# Design review: a nanobody against a bacterial YybH family protein

The target is a YybH family protein from bacteria, and the sequence used here may be only one domain of it. The binder is a nanobody of 124 residues. All structures, contacts and effects on binding below were computed with a structural model; the effects are likely, but no experiment has verified them.

Target sequence: MTEVFQRGDVDAVLSHYTEDAAVAFEPGKPVSGAAALRAGFEAFAAVTPVFHYDRGHDVMISGDVAVHIAPWTMTGTAPGGTAITEQGLSVATLRRQPDTTWKIAVDNPYGDHLLTAME

Starting nanobody: QVQLVESGGGLVQAGGSLRLSCAASGRDFSPNYMGWFRQAPGKEREFVAAINAIFGSTYYADSVKGRFTISRDNAKNTVYLQMNSLKPEDTAVYYCAAKFFGFRGFKSENINYWGQGTQVTVSS

Computed backbone of the complex, before any changes:
């Protein structure tokens, strides 16, 4: 799901989201709209992130709604070569489309933020 | 090479105001956050305020909420800290800081660049 991120193709990333999707790039502060989502994904892609989901995931489906939960770690590179790491808990809500594919409607990469308050 | 240069510090009486500036220089300056920490003598460096460079969200320590306002001028690569209703306990060296990566917030251990600091002294 995030391998497209590694290639830096933000247009391809956005194709996995519903038109009205909300993304919480900042914990607890979701944004919506193509321009805002693009800005967030482009900023994120600038450090060439590599995501790892070594601890697995849960998927829960009810009708046309699904919830995907996955702990993640990320490695990346700042300008000048400095190594960067980050981690989180992805909690995403997906909506089944008329063509039976699934797209992300609400994306929360920091689903654990209330447990790690004062981050 | 990125450099952060603070200005605007000084001596002010309690109840007064100061405006700090932090100008960033460098060709590849694209941090996710810019903001301010402060350190009083004998104390740990503490968070004051931050602004998200992408979305403009602002964050404040509880001790400064309602009195301090952070803002950013993208064209000048500069952030400002407007400090109103200053108290003697606001006396500290104020450091500009930048975090290049991540959206999980602005913490001292994840800061990539620090300024040299500017002294703010609030007399009673």
């Amino acid at each position: 799901m995030t391998e497209v991120f590694q290639r830096g193709d933000v247009d391809a990333v956005l194709s996995h989201y519903t038109e009205d999707a909300a993304v919480a790039f900042e914990p607890g502060k979701p944004v919506s709209g193509a321009a805002a989502l693009r800005a967030g994904f482009e900023a994120f892609a600038a450090v060439t992130p590599v995501f790892h989901y070594d601890r697995g995931h849960d998927v829960m489906i009810s009708g046309d709604v699904a919830v995907h939960i996955a702990p993640w770690t990320m490695t990346g590179t700042a300008p000048g070569g400095t190594a960067i790491t980050e981690q989180g808990l992805s909690v995403a809500t997906l909506r089944r489309q008329p063509d039976t594919t699934w797209k992300i409607a609400v994306d929360n990469p920091y689903g654990d933020h209330l447990l790690t308050a004062m981050e | 090479q990125v450099q952060l240069v603070e200005s605007g510090g000084g001596l002010v009486q309690a109840g007064g105001s100061l405006r700090l500036s932090c100008a960033a220089s460098g060709r590849d300056f694209s941090p996710n956050y810019m903001g301010w920490f402060r350190q009083a003598p004998g104390k740990e460096r503490e968070f004051v305020a931050a602004i998200n460079a992408i979305f403009g969200s602002t964050y404040y320590a509880d001790s400064v909420k309602g009195r301090f306002t952070i803002s950013r001028d993208n064209a000048k690569n500069t952030v400002y800290l407007q400090m109103n209703s200053l108290k003697p306990e606001d006396t500290a060296v104020y450091y500009c800081a930048a975090k290049f990566f991540g959206f999980r917030g602005f913490k001292s251990e994840n800061i990539n660049y620090w300024g040299q600091g500017t002294q703010v002294t609030v007399s009673s």

Numbering simply counts along each chain as shown, so the nanobody's numbers do not follow an antibody scheme.

The target site was a greasy hollow with a charged rim. Helix residues A36, A39, G40, A43, F44 and V47 formed one wall, and strand residues M74 and I84 another. Around them lay the acids E26, E86, D112 and E119, the base K29, and the loop residues F25, P27, V31, P79 and Y110.

In the starting nanobody, CDR2 placed I54 and F55 against the helix, while N52, S57 and Y59 met E26. Y33 in CDR1 hydrogen-bonded to E26. In CDR3, F101 filled the hollow beside F44, V47, M74, I84 and E86, F103 lay against F25, E26, F44 and Y110, and R104 and K107 paired with D112 and E119. This was the first incumbent.

## Variant 1: Y33R, S57R, R104Y

Should Y33R, S57R and R104Y be adopted together, the target was predicted to be held much more weakly. In the incumbent, Y33 and S57 each hydrogen-bonded to E26, and R104 held a salt bridge with D112 plus hydrogen bonds to T116 and the backbone of Q87. None of the three replacements could be placed reliably. Losing the positive charge opposite D112 may have contributed, but the mutations were not separated.

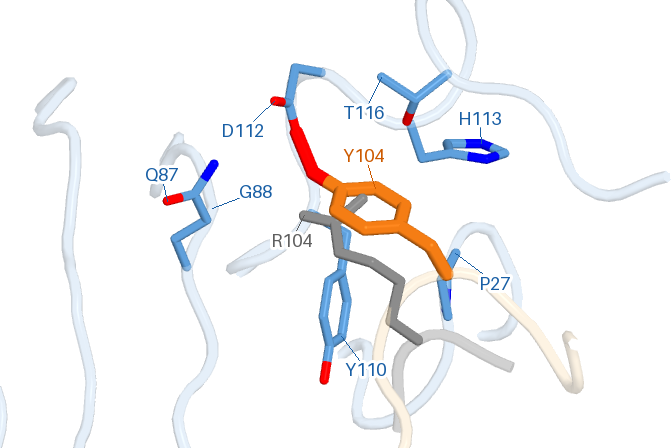
Binder mutation R104Y near target residues Q87, Y110, D112 and T116, with the old side chain in gray, the new one in orange and the target in blue. Each close-up shows one of several predicted models, with close polar atoms joined by dashes; the text goes by what most predictions agree on, which may be fewer bonds.

## Variant 2: D28T

It seems that D28T, placed in the incumbent, was inconsequential for predicted binding. D28 sat in CDR1 at the edge of the interface, only grazing the target's P79, and T28 made no lasting contact. K107 also lost its packing against E119. The likely reason for the small effect is that D28 had little contact to lose.

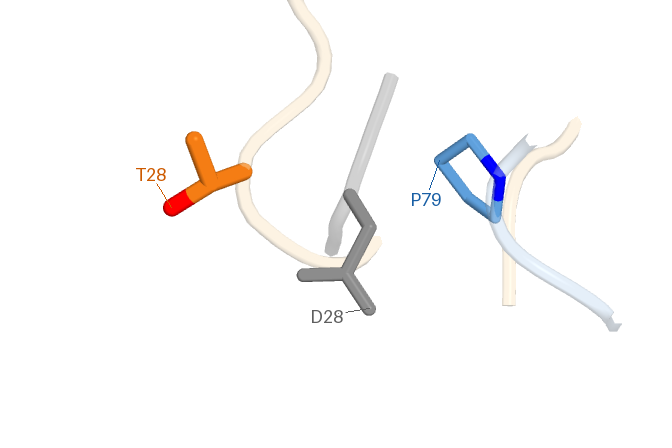
Binder mutation D28T near target residue P79.

## Variant 3: D28S, S57K, Y59A

After D28S, S57K and Y59A, the binder was predicted to show a large loss in affinity relative to the incumbent. S57 and Y59, both in CDR2, had hydrogen-bonded to E26, and Y59 also lay against K29. The new side chains had no dependable placement. Y59A removed a large aromatic ring, which may have hurt, though the contacts cannot divide the loss among the three mutations.

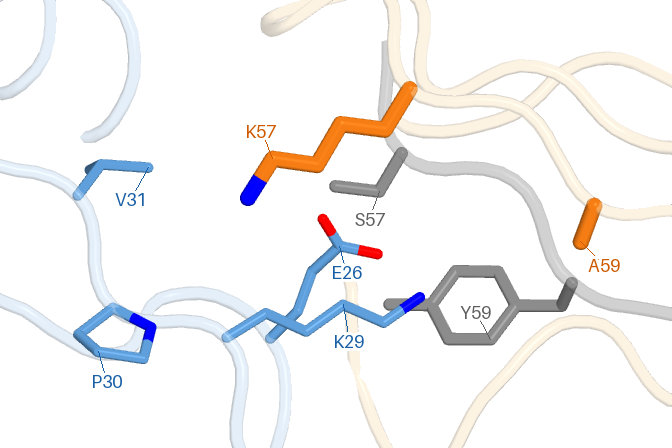
Binder mutations S57K and Y59A near target residues E26, K29, P30 and V31.

## Variant 4: Y33V, F55T, K99M

The predicted affinity of the Y33V, F55T, K99M variant, set against the incumbent, came out far behind. F55 in CDR2 had been buried among F25, V31, A36 and G40, Y33 had bonded to E26, and K99 in CDR3 had skimmed E86. No replacement settled into a trustworthy position. Threonine is smaller and more polar than phenylalanine, so F55T plausibly weakened the greasy contact, but it was not tested alone.

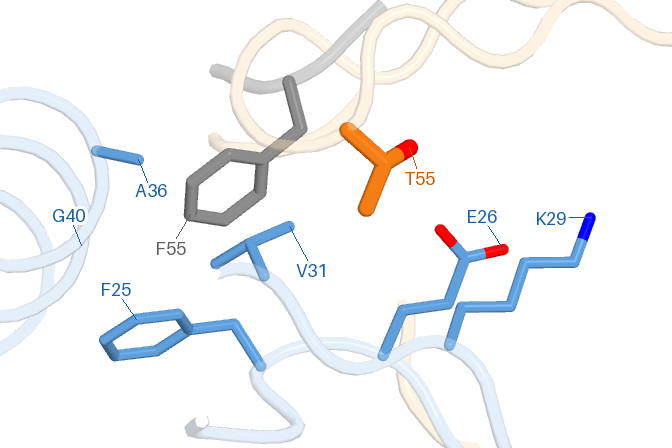
Binder mutation F55T near target residues F25, V31, A36 and G40.

## Variant 5: I54V

Bottom line on I54V: predicted binding was unaffected. I54, at the tip of CDR2, had rested on A39 and A43 of the target helix. V54 kept A39 but lost A43, and K107 again lost its packing against E119. Valine is slightly smaller but still greasy, which probably explains why the change was tolerated.

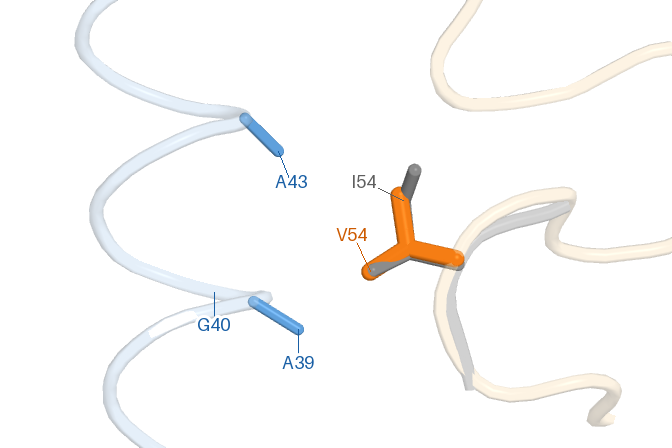
Binder mutation I54V near target residues A39, G40 and A43.

## Variant 6: D28V, Y59N

Should D28V and Y59N be adopted, the target was predicted to be held equally tightly. N59 gave up the hydrogen bond to E26 and the packing on K29. V28, meanwhile, settled against P79, as did V2 in the framework, and F101 reached W72. N52 lost its contact with E26, and K107 its packing on E119. The new greasy contacts may have offset the polar losses; the pair leaves each mutation's share unknown.

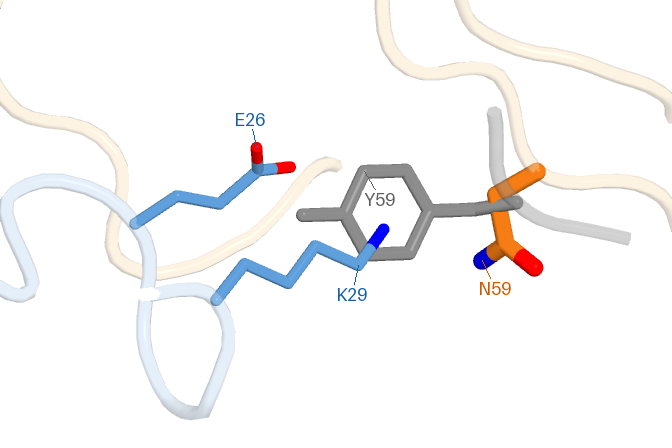
Binder mutation Y59N near target residues E26 and K29.

## Variant 7: N52V, F101V

It seems that N52V and F101V, placed together in the incumbent, were strongly unfavorable to predicted binding. F101 was the CDR3 side chain deepest in the hollow, touching F44, V47, M74, I84 and E86, while N52 rested on E26. Neither valine had a reliable modelled position. Valine is much smaller than phenylalanine and has no ring, so F101V may have left the hollow underfilled, but N52V was present too.

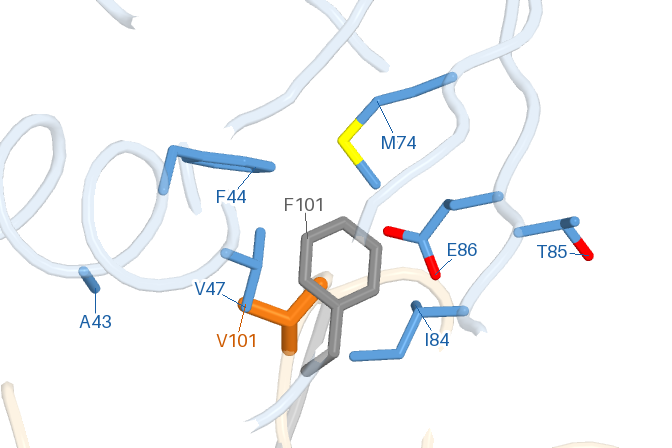
Binder mutation F101V near target residues F44, V47, M74, I84 and E86.

## Variant 8: Y59L, F103Y

After Y59L and F103Y, the binder was predicted to show parity in affinity with the incumbent. L59 dropped the hydrogen bond to E26 and only brushed K29 and E119. Y103 stayed against F25, E26 and Y110 but left F44; its backbone still hydrogen-bonded to Y110 and added a bond to E86. Tyrosine keeps the aromatic ring, a likely reason that position 103 accepted it.

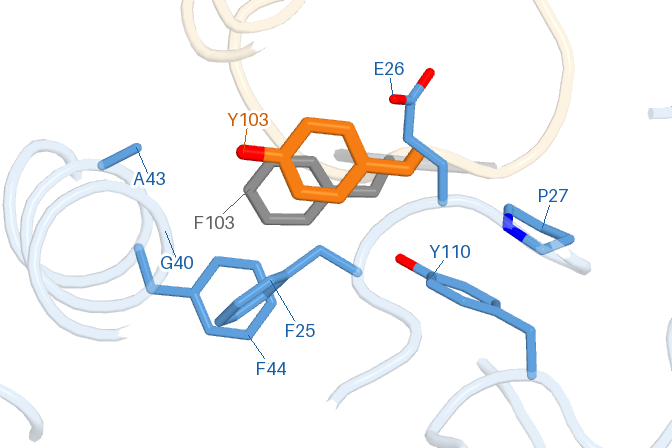
Binder mutation F103Y near target residues F25, E26, F44 and Y110.

## Variant 9: F29A

The predicted affinity of the F29A variant, set against the incumbent, came out even. Neither F29 in CDR1 nor its replacement A29 made a lasting contact with the target. Nearby, D28 moved onto P79, while K107 lost its packing on E119. With no contact at stake, a small effect is what one would expect.

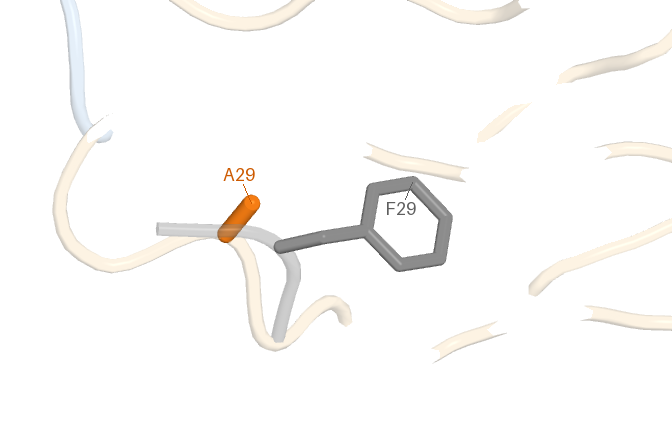
Binder mutation F29A, with no target residue close enough to be drawn.

## Variant 10: N32F

Bottom line on N32F: predicted binding improved, and this variant became the incumbent. N32 in CDR1 had only skimmed A43, whereas F32 lay firmly against A43 and F44. Y33 also packed against E26, F103 reached P27 but left F25, and R104 gained E86. A large aromatic side chain probably suits this greasy patch better than a small polar one, and as a single mutation N32F earns the credit directly.

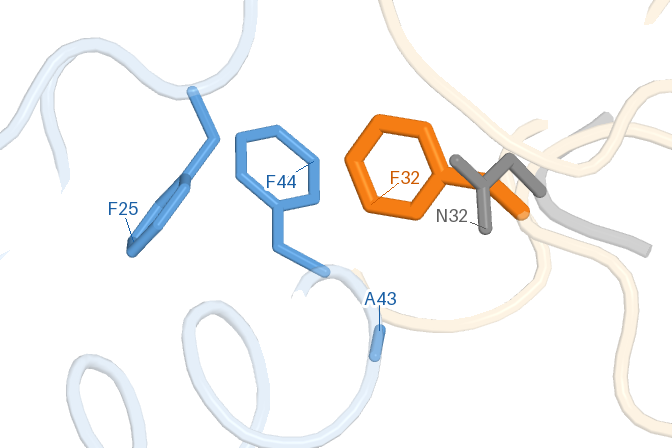
Binder mutation N32F near target residues F25, A43 and F44.

## Variant 11: D28T

Should D28T be adopted in the N32F background, the target was predicted to be held equally tightly. This repeated an earlier mutation on the new incumbent. Neither D28 nor T28 had a stable contact with the target here, which fits the lack of effect.

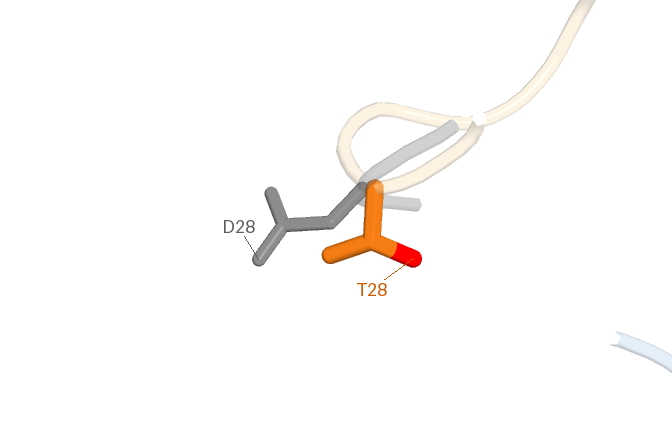
Binder mutation D28T, with no target residue close enough to be drawn.

## Variant 12: I54Q, Y59G, Y113F

It seems that I54Q, Y59G and Y113F, placed in the incumbent, were strongly unfavorable to predicted binding. I54 had covered A39 and A43, Y59 had met E26 and K29, and Y113 in CDR3 had lain on A78 while its side chain hydrogen-bonded to the backbone of P79. The model placed none of the replacements with confidence. Glutamine puts a polar group where a greasy one had faced alanines, a possible cause, but the three were not tested apart.

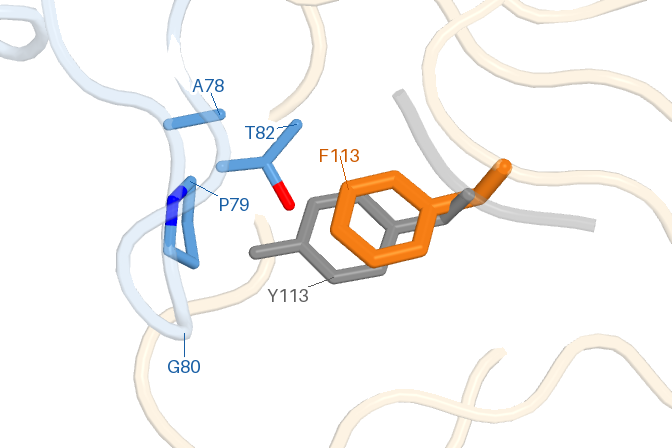
Binder mutation Y113F near target residues A78, P79, G80 and T82.

## Variant 13: F100I, F103I, R104Y

After F100I, F103I and R104Y, the binder was predicted to show a large loss in affinity relative to the incumbent. I100 kept A78 but exchanged P79 for I84. I103 kept P27, gained M118, and lost Y110 along with the backbone hydrogen bonds to E86 and Y110. Y104 retained Y110 and a hydrogen bond to D112, but not the salt bridge or the bonds to Q87 and T116. New contacts from F32 to F25 and N52 to E26 did not make up the difference. The lost charge pairing is one plausible cause among several.

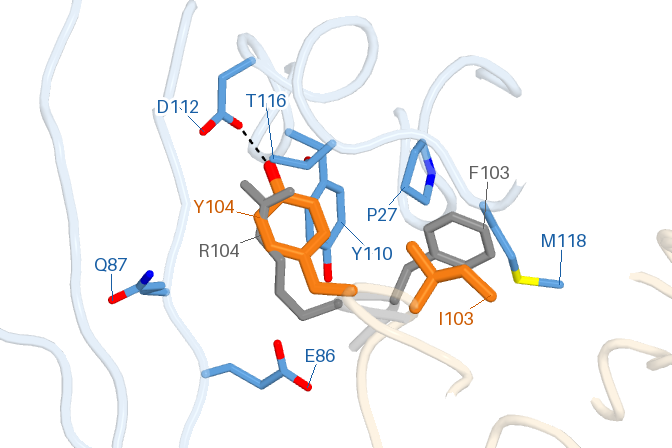
Binder mutations R104Y and F103I near target residues P27, E86, Y110, D112 and M118.

## Variant 14: G102K

The predicted affinity of the G102K variant, set against the incumbent, came out behind. G102 sat in CDR3 within slight reach of F44, E86 and Y110, and K102 only grazed the latter two. N52 gained a hydrogen bond to E26 and S57 gained K29, but F101 lost F51 and F103 lost P27. Lysine's bulk probably disturbed these neighboring aromatics, and its charge won no firm contact with E86.

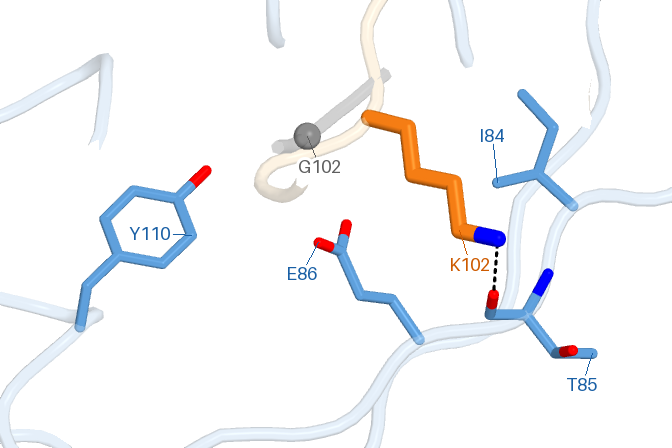
Binder mutation G102K near target residues I84, E86 and Y110.

## Variant 15: D28T, F103P, F106R

Bottom line on D28T, F103P and F106R: predicted binding improved, and all three joined N32F in the new incumbent. P103 still rested on P27 and Y110, though without the former backbone hydrogen bonds. R106 gained a hydrogen bond to the backbone of A117, where F106 had touched nothing steadily. T28 only grazed P79. F32 reached F25, F55 reached E26, and Y113 bonded to the backbone of T82, while R104 lost E86, Q87 and its salt bridge with D112. R106's new polar contact may have helped, but the gain belongs to the set.

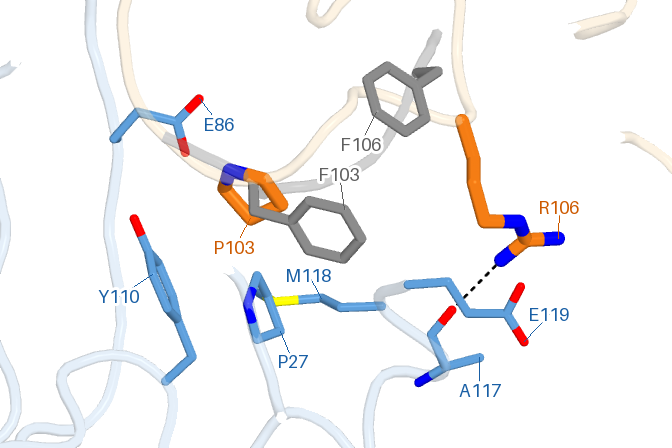
Binder mutations F103P and F106R near target residues P27, E86, Y110 and A117.

## Variant 16: T28W, S57R, N112M

Should T28W, S57R and N112M be adopted, the target was predicted to be held more weakly. R57 replaced the hydrogen bond to E26 with a salt bridge and stayed on K29. W28 still just grazed P79, and M112 lost the slight contact N112 had with T82 and I84. F29 gained A46, V47 and A78, but F55 left E26 and Y113 left T82. Arginine also brought positive charge beside K29, which may have offset its pairing with E26.

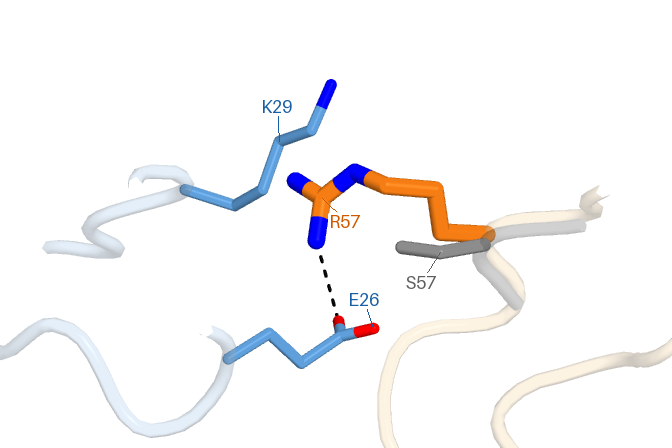
Binder mutation S57R near target residues E26 and K29.

## Variant 17: F29A, G105P

It seems that F29A and G105P, placed in the incumbent, were favorable to predicted binding, and both were carried forward. A29 only skimmed A46 and P79, and neither G105 nor P105 had a steady contact. F32 lost F25 and F55 lost E26, so the contacts do not explain the gain. Proline is more rigid than glycine, which may have steadied CDR3, but this remains a guess.

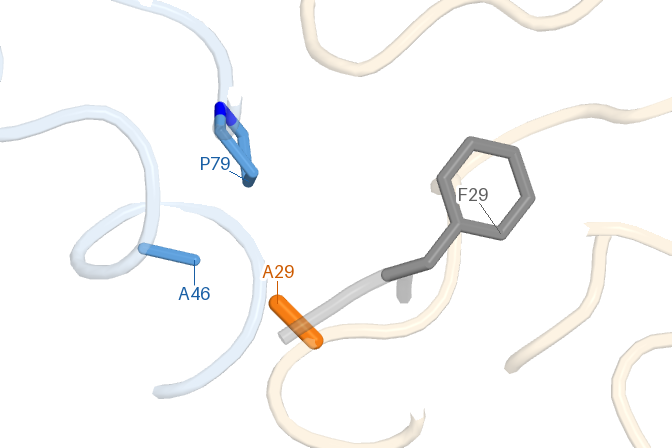
Binder mutation F29A near target residues A46 and P79.

## The best design

The overall best was this last variant, carrying D28T, F29A, N32F, F103P, G105P and F106R. It was predicted to bind far better than the starting nanobody.

Final nanobody: QVQLVESGGGLVQAGGSLRLSCAASGRTASPFYMGWFRQAPGKEREFVAAINAIFGSTYYADSVKGRFTISRDNAKNTVYLQMNSLKPEDTAVYYCAAKFFGPRPRKSENINYWGQGTQVTVSS

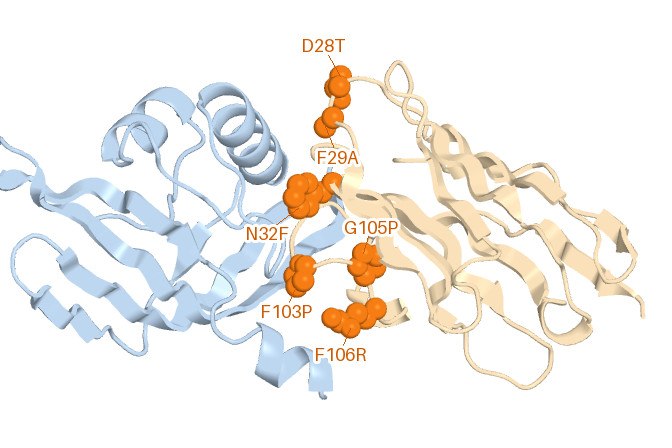
The whole final complex, with the target in pale blue, the binder in pale orange and the side chains that differ from the start as orange spheres.

## What this target wants from a binder

The predictions favor a greasy, largely aromatic core. Position 32 gave the clearest lesson: phenylalanine against A43 and F44 improved on asparagine by itself. F101 in the central hollow and F55 against F25, V31, A36 and G40 are best kept large and aromatic, although their smaller replacements were tried only in company. Position 54 wants a greasy side chain; valine served as well as isoleucine, while glutamine appeared only in a much weaker combination.

Around E26, the predictions favor keeping Y33 and S57. Every variant that changed either one fell, always alongside other mutations, and even a salt bridge from R57 brought no gain. Y59 is more forgiving, since asparagine and leucine were both tolerated in pairs. Y113, which met P79, G81 and T82 in the final model, is worth keeping, with the same caution.

In CDR3, G102 should stay small, because lysine alone weakened predicted binding. P103, P105 and R106 belong to improved combinations, so their separate worth is unsettled. So is that of R104: both variants with tyrosine there fell far, yet the design improved even as R104 lost several contacts. Position 28 matters little, and threonine there was neutral twice on its own. Above all, avoid shrinking the buried aromatics, and do not assume that added positive charge near the acidic rim will pay for itself.